Designing a Minibinder for a YfdX Protein

The target is a YfdX protein from Comamonadaceae, or possibly one domain of it.

Target sequence: MNKLASSLVAAGFLALALTGTASAQFSLKSIPGVANVVGGGSSAPSADLGVQQDALVRNYVAANKDVLNANAKMAEALGLKDAAATSKATSDALTEGATKDSLEASNKAVSASTDAVAAELAKQPVLDAKSKAIFTDGLANLAVGVTKYVGVGKNVKDMGSSLSSASPMMLPKLQSAVYVVSNFPGSMGNVSTALKNAISYAQSHDIPVPTDATQALAAL

The site is mostly helical, running from target G153 to G186 and also including K100 and the loop residues S6 and S7. The binder is a 66-residue helical minibinder.

Starting binder sequence: SEEEFIKSLEAQKRFLKLVVKYFDDPEAALELSDGFNKFEDDVEKDPDGFGDTYDEFDELLKKYEQ

Folding the sequences together gives this model.
């Protein structure tokens, strides 16, 4: 097939995502030079690129789960039953051993649920007391998720530096980390906008804003 | 081809350097990230167009490598 090289590129990336559990399928300790890239700088002898990748993915997943849970609660308060159910189901299904494909699915779900909430907030709906309480609870969850996202940013920068110093031939084994690093700017932007929109709406409609939410906003 | 695969990995490495370099510039980091996602998506969808797809991404990378 004349297009084998292009297929090989796509298959190479997919093979890293499809060959088992995320942490086990690409035993990052078996990749030649991984320890040399991270440890060869003499500044992180215990840091393995695979261990660094697994920690980054775990933290990114934890942040995404909190945002999905927050969006589920805010969607519930706004009467968006399908969005609430989808966000909650996606959060419940997301595991710490996420592959590139499941990270992409979770990122799309965060984006979609954030957009659904934002579109409804733009209508400036008036909520009853019960719905206001649910919204405030969602805002508290969103604050936790955003705070986690901010904390992940340092790890993303460190991981990006480690990956950019690695041999190009090691990158096929580190595609979950590449995904997180490459998509963090968009993810951070999405959750920042979600928090700003939710706080602004709550303030305009006499909905209590948790202190954690204003603290998370200040950290942006 | 094997050559195109290697070019893709080298481009990915260039991209990662730039995302780190522009980490505190949200507009630049987002443009780079969107360009990289477009590059990967276009290669997957139209492998025959690799040359043009690579040239577009290469141009974006060079813009920020200045």
């Amino acid at each position: 097939m004349n297009k084998l090289a292009s297929s090989l590129v796509a298959a190479g990336f997919l093979a890293l995502a499809l060959t088992g559990t995320a942490s086990a399928q690409f035993s990052l300790k078996s990749i030649p030079g991984v320890a040399n890239v991270v440890g060869g700088g003499s500044s992180a002898p215990s840091a393995d690129l695979g261990v660094q990748q697994d920690a980054l993915v775990r933290n990114y997943v934890a942040a995404n789960k909190d945002v999905l849970n927050a969006n589920a609660k805010m969607a519930e308060a706004l009467g968006l039953k399908d969005a609430a159910a989808t966000s909650k189901a996606t959060s419940d299904a997301l595991t710490e051993g996420a592959t590139k494909d499941s990270l992409e699915a979770s990122n799309k779900a965060v984006s979609a649920s954030t957009d659904a909430v934002a579109a409804e907030l733009a209508k400036q709906p008036v909520l009853d007391a019960k719905s206001k309480a649910i919204f405030t609870d969602g805002l508290a969850n969103l604050a936790v998720g955003v705070t986690k996202y901010v904390g992940v940013g340092k790890n993303v920068k460190d991981m990006g530096s480690s990956l950019s110093s690695a041999s190009p031939m090691m990158l096929p084994k580190l595609q979950s980390a590449v995904y997180v690093v490459s998509n963090f700017p968009g993810s951070m932007g999405n959750v920042s906008t979600a928090l700003k929109n939710a706080i602004s709406y709550a303030q305009s409609h006499d909905i209590p804003v948790p202190t954690d939410a204003t603290q998370a906003l200040a950290a942006l | 081809s094997e050559e195109e695969f290697i070019k893709s990995l080298e481009a990915q490495k260039r991209f990662l350097k730039l995302v780190v370099k522009y980490f505190d510039d949200p507009e630049a980091a987002l443009e780079l990230s969107d360009g990289f996602n477009k590059f990967e998506d276009d290669v997957e969808k139209d492998p025959d167009g690799f040359g043009d797809t690579y040239d577009e991404f290469d141009e974006l990378l060079k813009k920020y490598e200045q």

All structures and binding effects described here are predicted, not measured. Each variant is compared with the parent sequence, the best design up to that point. Replacements are always in the binder, and the residues they contact belong to the target.

Variant 1. The replacements are S to F at position 33 and D to K at position 48. S33 hydrogen-bonds to the S182 backbone, while D48 has no stable contact. True or false: this variant is predicted to outperform the parent sequence in binding. Result: False, it would badly underperform. F33 rests against S182 and N183 without the hydrogen bond, and binder N37 loses its bond to target N183. The ring may crowd this polar patch.

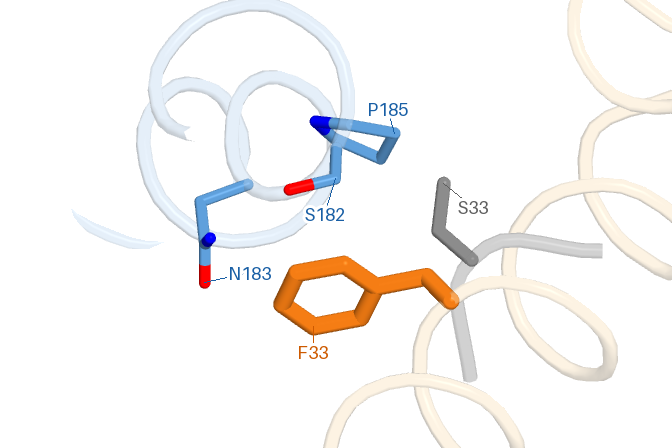
S to F at position 33 near target S182, N183 and P185, with the old side chain gray, the new one orange and target residues blue. The close-ups each come from a single predicted structure, whose polar contacts are dashed; the discussion ignores those that don't recur across predictions.

Variant 2. Rate S to T at position 1 with D to N at position 24 as positive, negative or null for predicted affinity. S1 touches A5, and D24 grazes K157. Result: Strongly negative, most likely. Neither new residue holds a contact. Losing a negative charge near K157 could matter, but such light contacts hardly explain the drop.

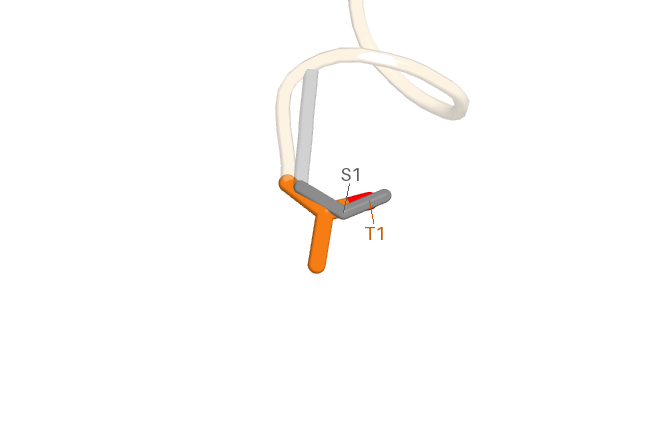
S to T at position 1, with the old binder overlaid on the new pose and no target residue close enough to draw.

Variant 3. S33 bonds to the S182 backbone, and P47 touches S6. Does S to Y at position 33, with P to Q at position 47, disrupt predicted association? Result: Yes, severely. Y33 bonds to N183, but the backbone bond disappears, as does binder N37's bond to N183. Q47 leaves S6. Both aromatic replacements at position 33 accompany the same lost bonds, suggesting limited room.

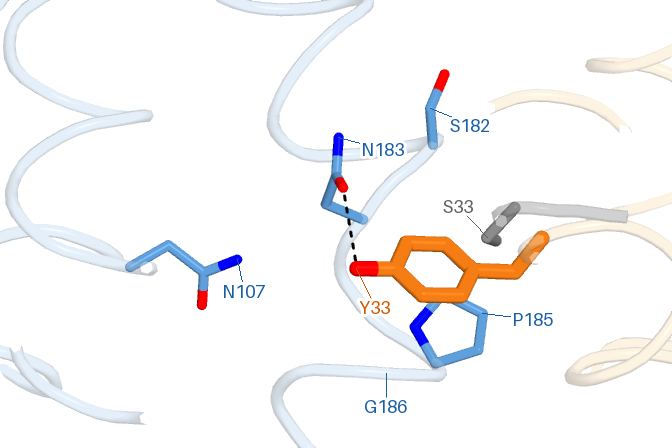
S to Y at position 33 near target S182, N183 and P185.

Variant 4. A29 lies against P185, and F50 has no stable contact. True or false: A to I at position 29, with F to S at position 50, improves predicted binding. Result: False, it would underperform. I29 still meets P185, but the binder shifts and its F23 leaves target G153. Either isoleucine's bulk or a fold weakened by losing phenylalanine could be responsible.

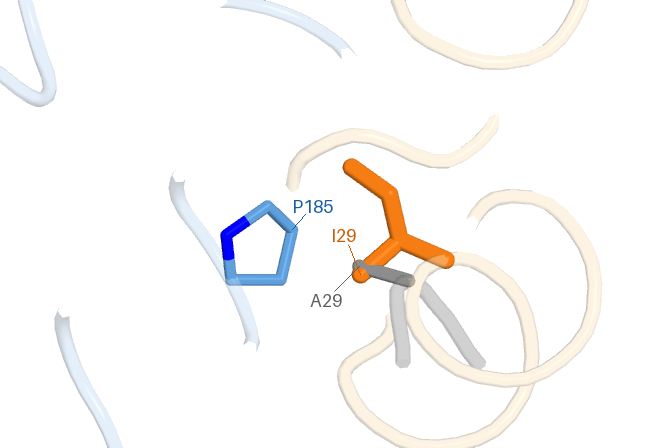
A to I at position 29 beside target P185.

Variant 5. L9 sits against P168, M169 and P172, and E40 forms a salt bridge with K100. How do L to W at position 9 and E to D at position 40 rate for predicted affinity? Result: Strongly negative, most likely. D40 keeps the bridge. W9 retains P172 but trades P168 and M169 for G12, L171 and Q175, so the large ring may be displacing the first helix.

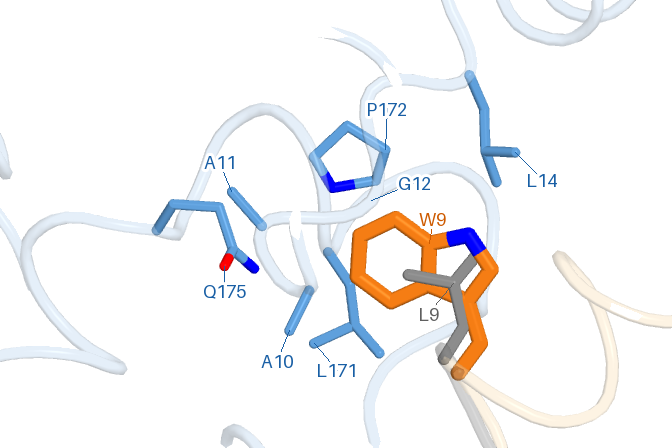
L to W at position 9 near target G12, L171, P172 and Q175.

Variant 6. E10 brushes P168, and L16 nestles against L163, S164 and V181. Do E to M at position 10 and L to V at position 16 disrupt modelled association? Result: No, it is essentially unaffected, and the parent sequence stays. M10 settles onto P168, while V16 keeps leucine's partners. A smaller hydrophobic residue seems tolerable here, though methionine might be compensating.

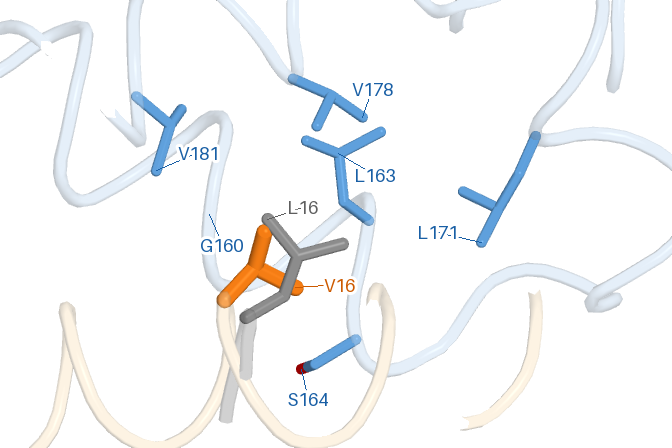
L to V at position 16 near target L163, S164 and V181.

Variant 7. F23 covers G153, V156, K157 and F184, and F36 lies on V178 and S182. True or false: F to M at position 23, with F to L at position 36, strengthens predicted binding. Result: False, it would weaken it. M23 keeps only V156 and K157, and L36 scarcely reaches its partners. Both replacements probably cover less surface than the rings do.

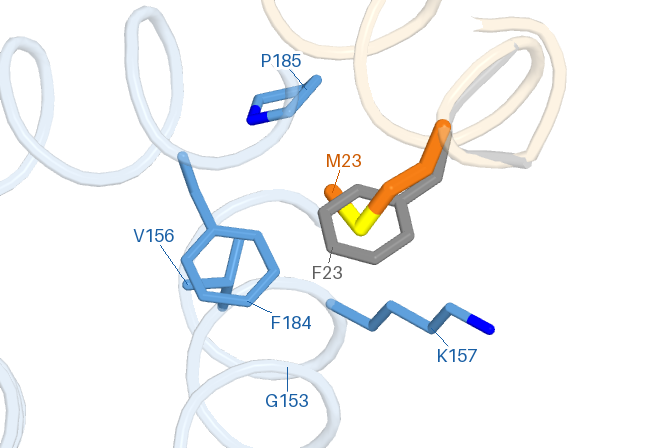
F to M at position 23, with the old binder overlaid on the new pose, near target G153, V156, K157 and F184.

Variant 8. L16 contacts L163, S164 and V181, and D24 grazes K157. Is L to D at position 16, with D to Q at position 24, positive, negative or null for computed affinity? Result: Strongly negative, most likely. No reliable bound arrangement emerges, so new contacts cannot be assigned. Burying a charge against leucine and valine is a plausible cause.

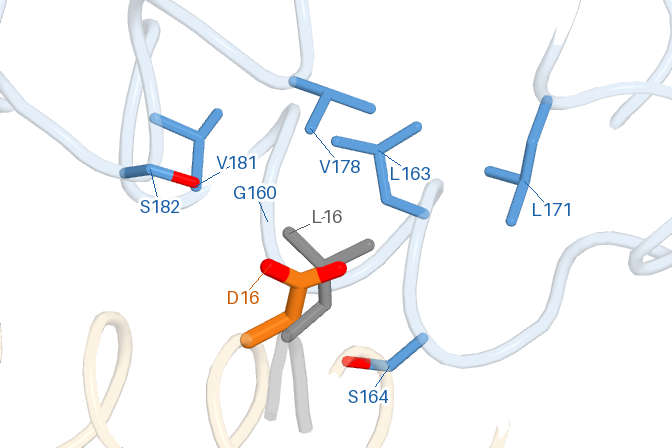
L to D at position 16 near target L163, S164 and V181.

Variant 9. L16 contacts L163, S164 and V181, while P26 has no stable partner. Do L to F at position 16 and P to D at position 26 disrupt predicted association? Result: No, association is promoted, and this variant becomes the parent sequence. F16 keeps leucine's partners and adds L171 and V178, while D26 makes no stable contact. Binder V20 gains target K157 and S161, although binder Q12 loses its hydrogen bond to Q175. The ring probably fills the hydrophobic patch better, but its effect is not isolated.

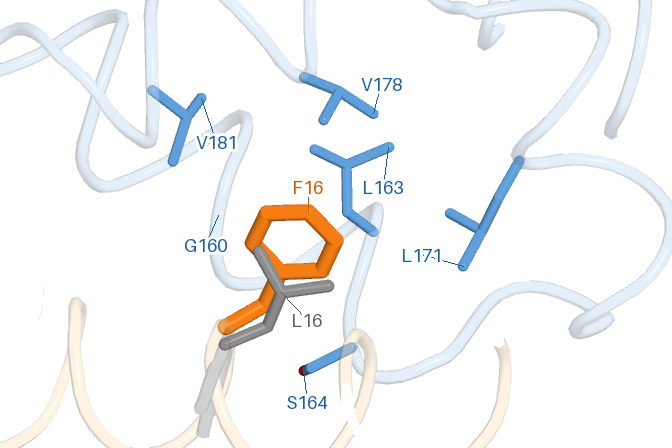
L to F at position 16 near target L163, S164, L171, V178 and V181.

Variant 10. K13 touches S164 and P168 and bonds to the A166 backbone. In this parent sequence, E40 touches S6. True or false: K to F at position 13, with E to H at position 40, improves predicted binding. Result: False, it would underperform. The new phenylalanine touches more of the target, including V37, V38 and L171, but lacks the hydrogen bond. H40 meets target F13. Binder L9 loses P168 and L171, and binder F16 loses V181, so the added contacts apparently cost more useful ones.

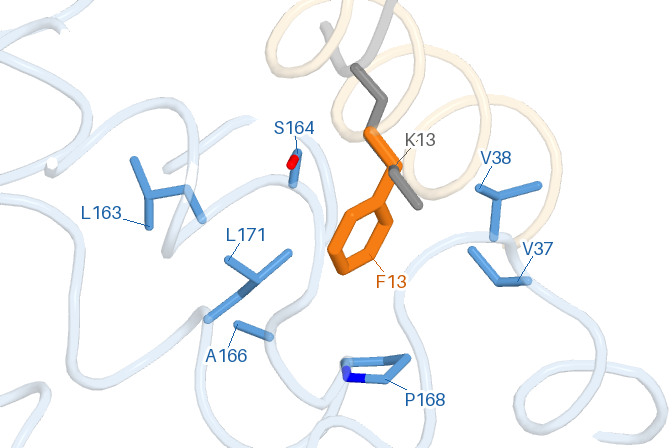
K to F at position 13 near target V37, V38, A166 and P168.

Variant 11. V20 lies across K157, G160 and S161, and D41 brushes N2. Rate V to N at position 20, with D to N at position 41, for predicted affinity. Result: Strongly negative, most likely. N20 keeps only S161, and N41 has no stable partner. Polar asparagine probably fits this stretch of helix less well than valine.

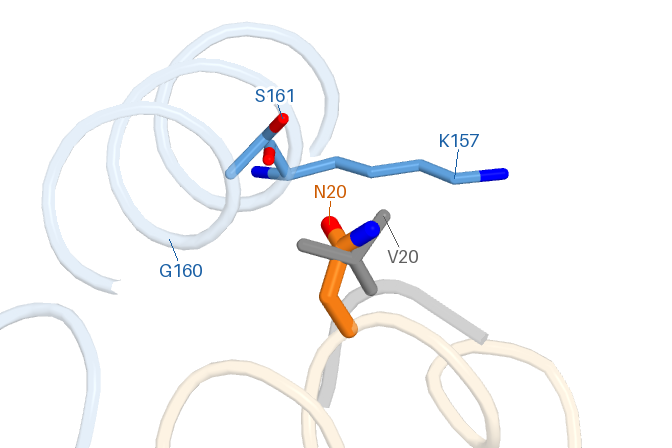
V to N at position 20 near target K157, G160 and S161.

Variant 12. K7 has no stable contact, and K17 leans on S164. Do K to M at position 7 and K to A at position 17 disrupt modelled association? Result: No, association is promoted, and both replacements join the parent sequence. M7 holds no contact and A17 only skims S164, but binder V19 now reaches target V181. The first helix may seat better, though the replaced residues' own contacts do not explain the gain.

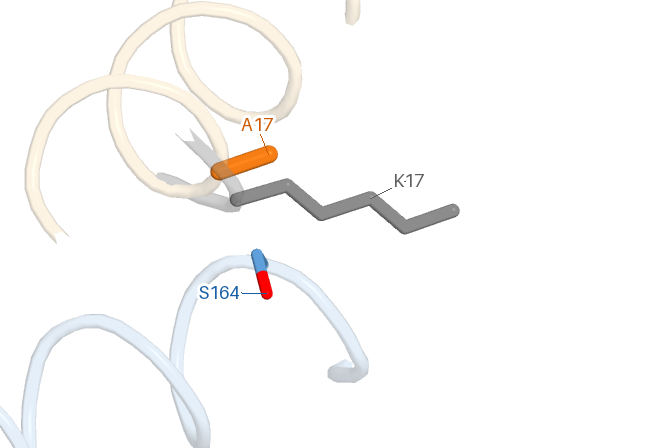
K to A at position 17 beside target S164.

Variant 13. A17 skims S164, and V20 spans K157, G160 and S161. True or false: A to G at position 17, with V to L at position 20, improves predicted binding. Result: False, it would badly underperform. G17 still skims S164, but L20 loses G160. Binder V19 and F23 lose target V181 and F184, respectively. Leucine may be too long here, or glycine may loosen the helix.

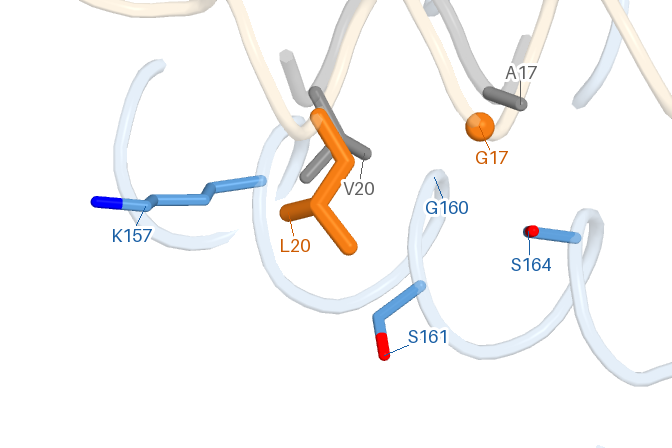
A to G at position 17 and V to L at position 20 near target K157, G160, S161 and S164.

Variant 14. V19 touches V181, while E59 has no stable partner. How do V to F at position 19 and E to A at position 59 rate for predicted affinity? Result: Null, most likely, so the parent sequence stays. F19 adds V156 and P185, but binder S33 loses its bond to the target's S182 backbone. The gain and loss may cancel.

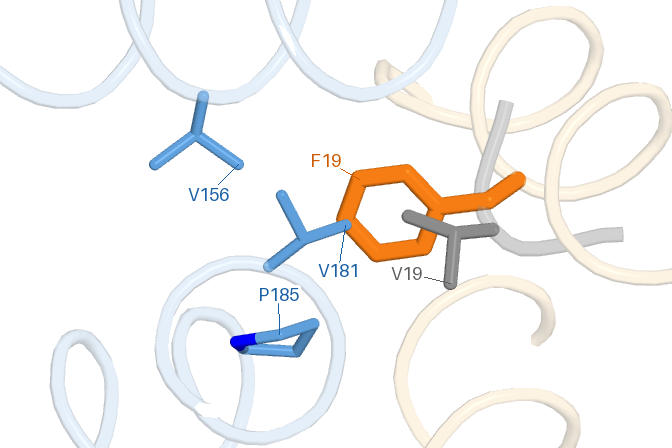
V to F at position 19 near target V156, V181 and P185.

Variant 15. I6 has no stable contact, and F23 covers G153, V156, K157 and F184. Do I to K at position 6 and F to M at position 23 disrupt predicted association? Result: Yes, severely. M23 again loses G153 and F184, and binder V19 leaves target V181. The repetition suggests the ring matters, although K6, which holds no target contact, might also disturb the fold.

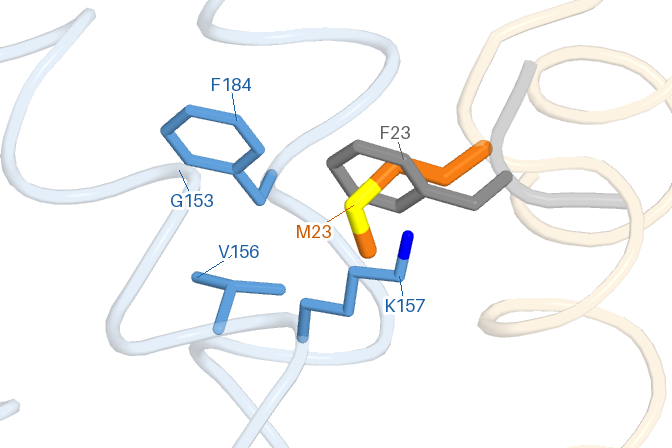
F to M at position 23 near target G153, V156, K157 and F184.

Variant 16. E2 has no stable contact, and E40 forms a salt bridge with K100. True or false: E to D at position 2, with E to S at position 40, improves predicted binding. Result: False, the two would roughly tie, and the parent sequence stays. S40 gives up the bridge and touches target F13, as binder S8 and Q12 now do. The bridge appears dispensable, or these contacts offset its loss.

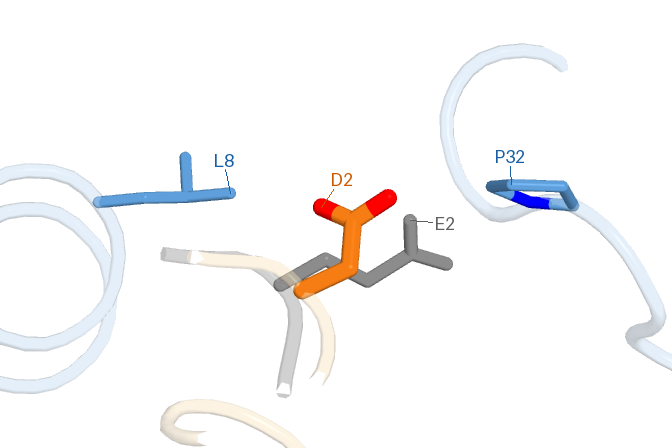
E to D at position 2, with the old binder overlaid on the new pose, near target L8 and P32.

The best design is variant 12, carrying K to M at position 7, L to F at 16, K to A at 17 and P to D at 26. Its interface is modelled with confidence, and its predicted binding is far better than the starting binder's.

Final binder sequence: SEEEFIMSLEAQKRFFALVVKYFDDDEAALELSDGFNKFEDDVEKDPDGFGDTYDEFDELLKKYEQ

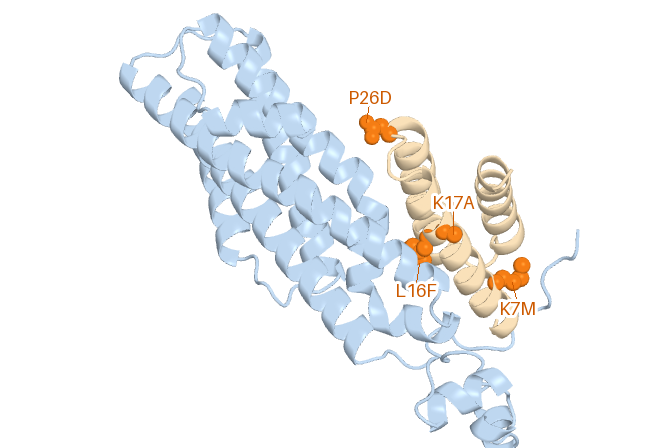
The final complex, with the target pale blue, the binder pale orange and side chains that differ from the start as orange spheres.

Because replacements come in pairs, lessons about single positions are inferences. The predictions favor a hydrophobic binder face: phenylalanine at position 16 against target L163, L171, V178 and V181, leucine at 9 against P168 and P172, and compact valine at 20 over G160. They also favor keeping phenylalanine at 23 against G153 and F184, and at 36 against V178 and S182.

Alongside this face, they favor binder K13 and a small S33 hydrogen-bonding to the target backbone at A166 and S182, with binder N37 bonding to N183. Positions 19 and 40 appear more flexible. They disfavor charge at 16, asparagine or leucine at 20, methionine at 23, and large rings at 9, 13 or 33, where added bulk comes with the loss of existing contacts.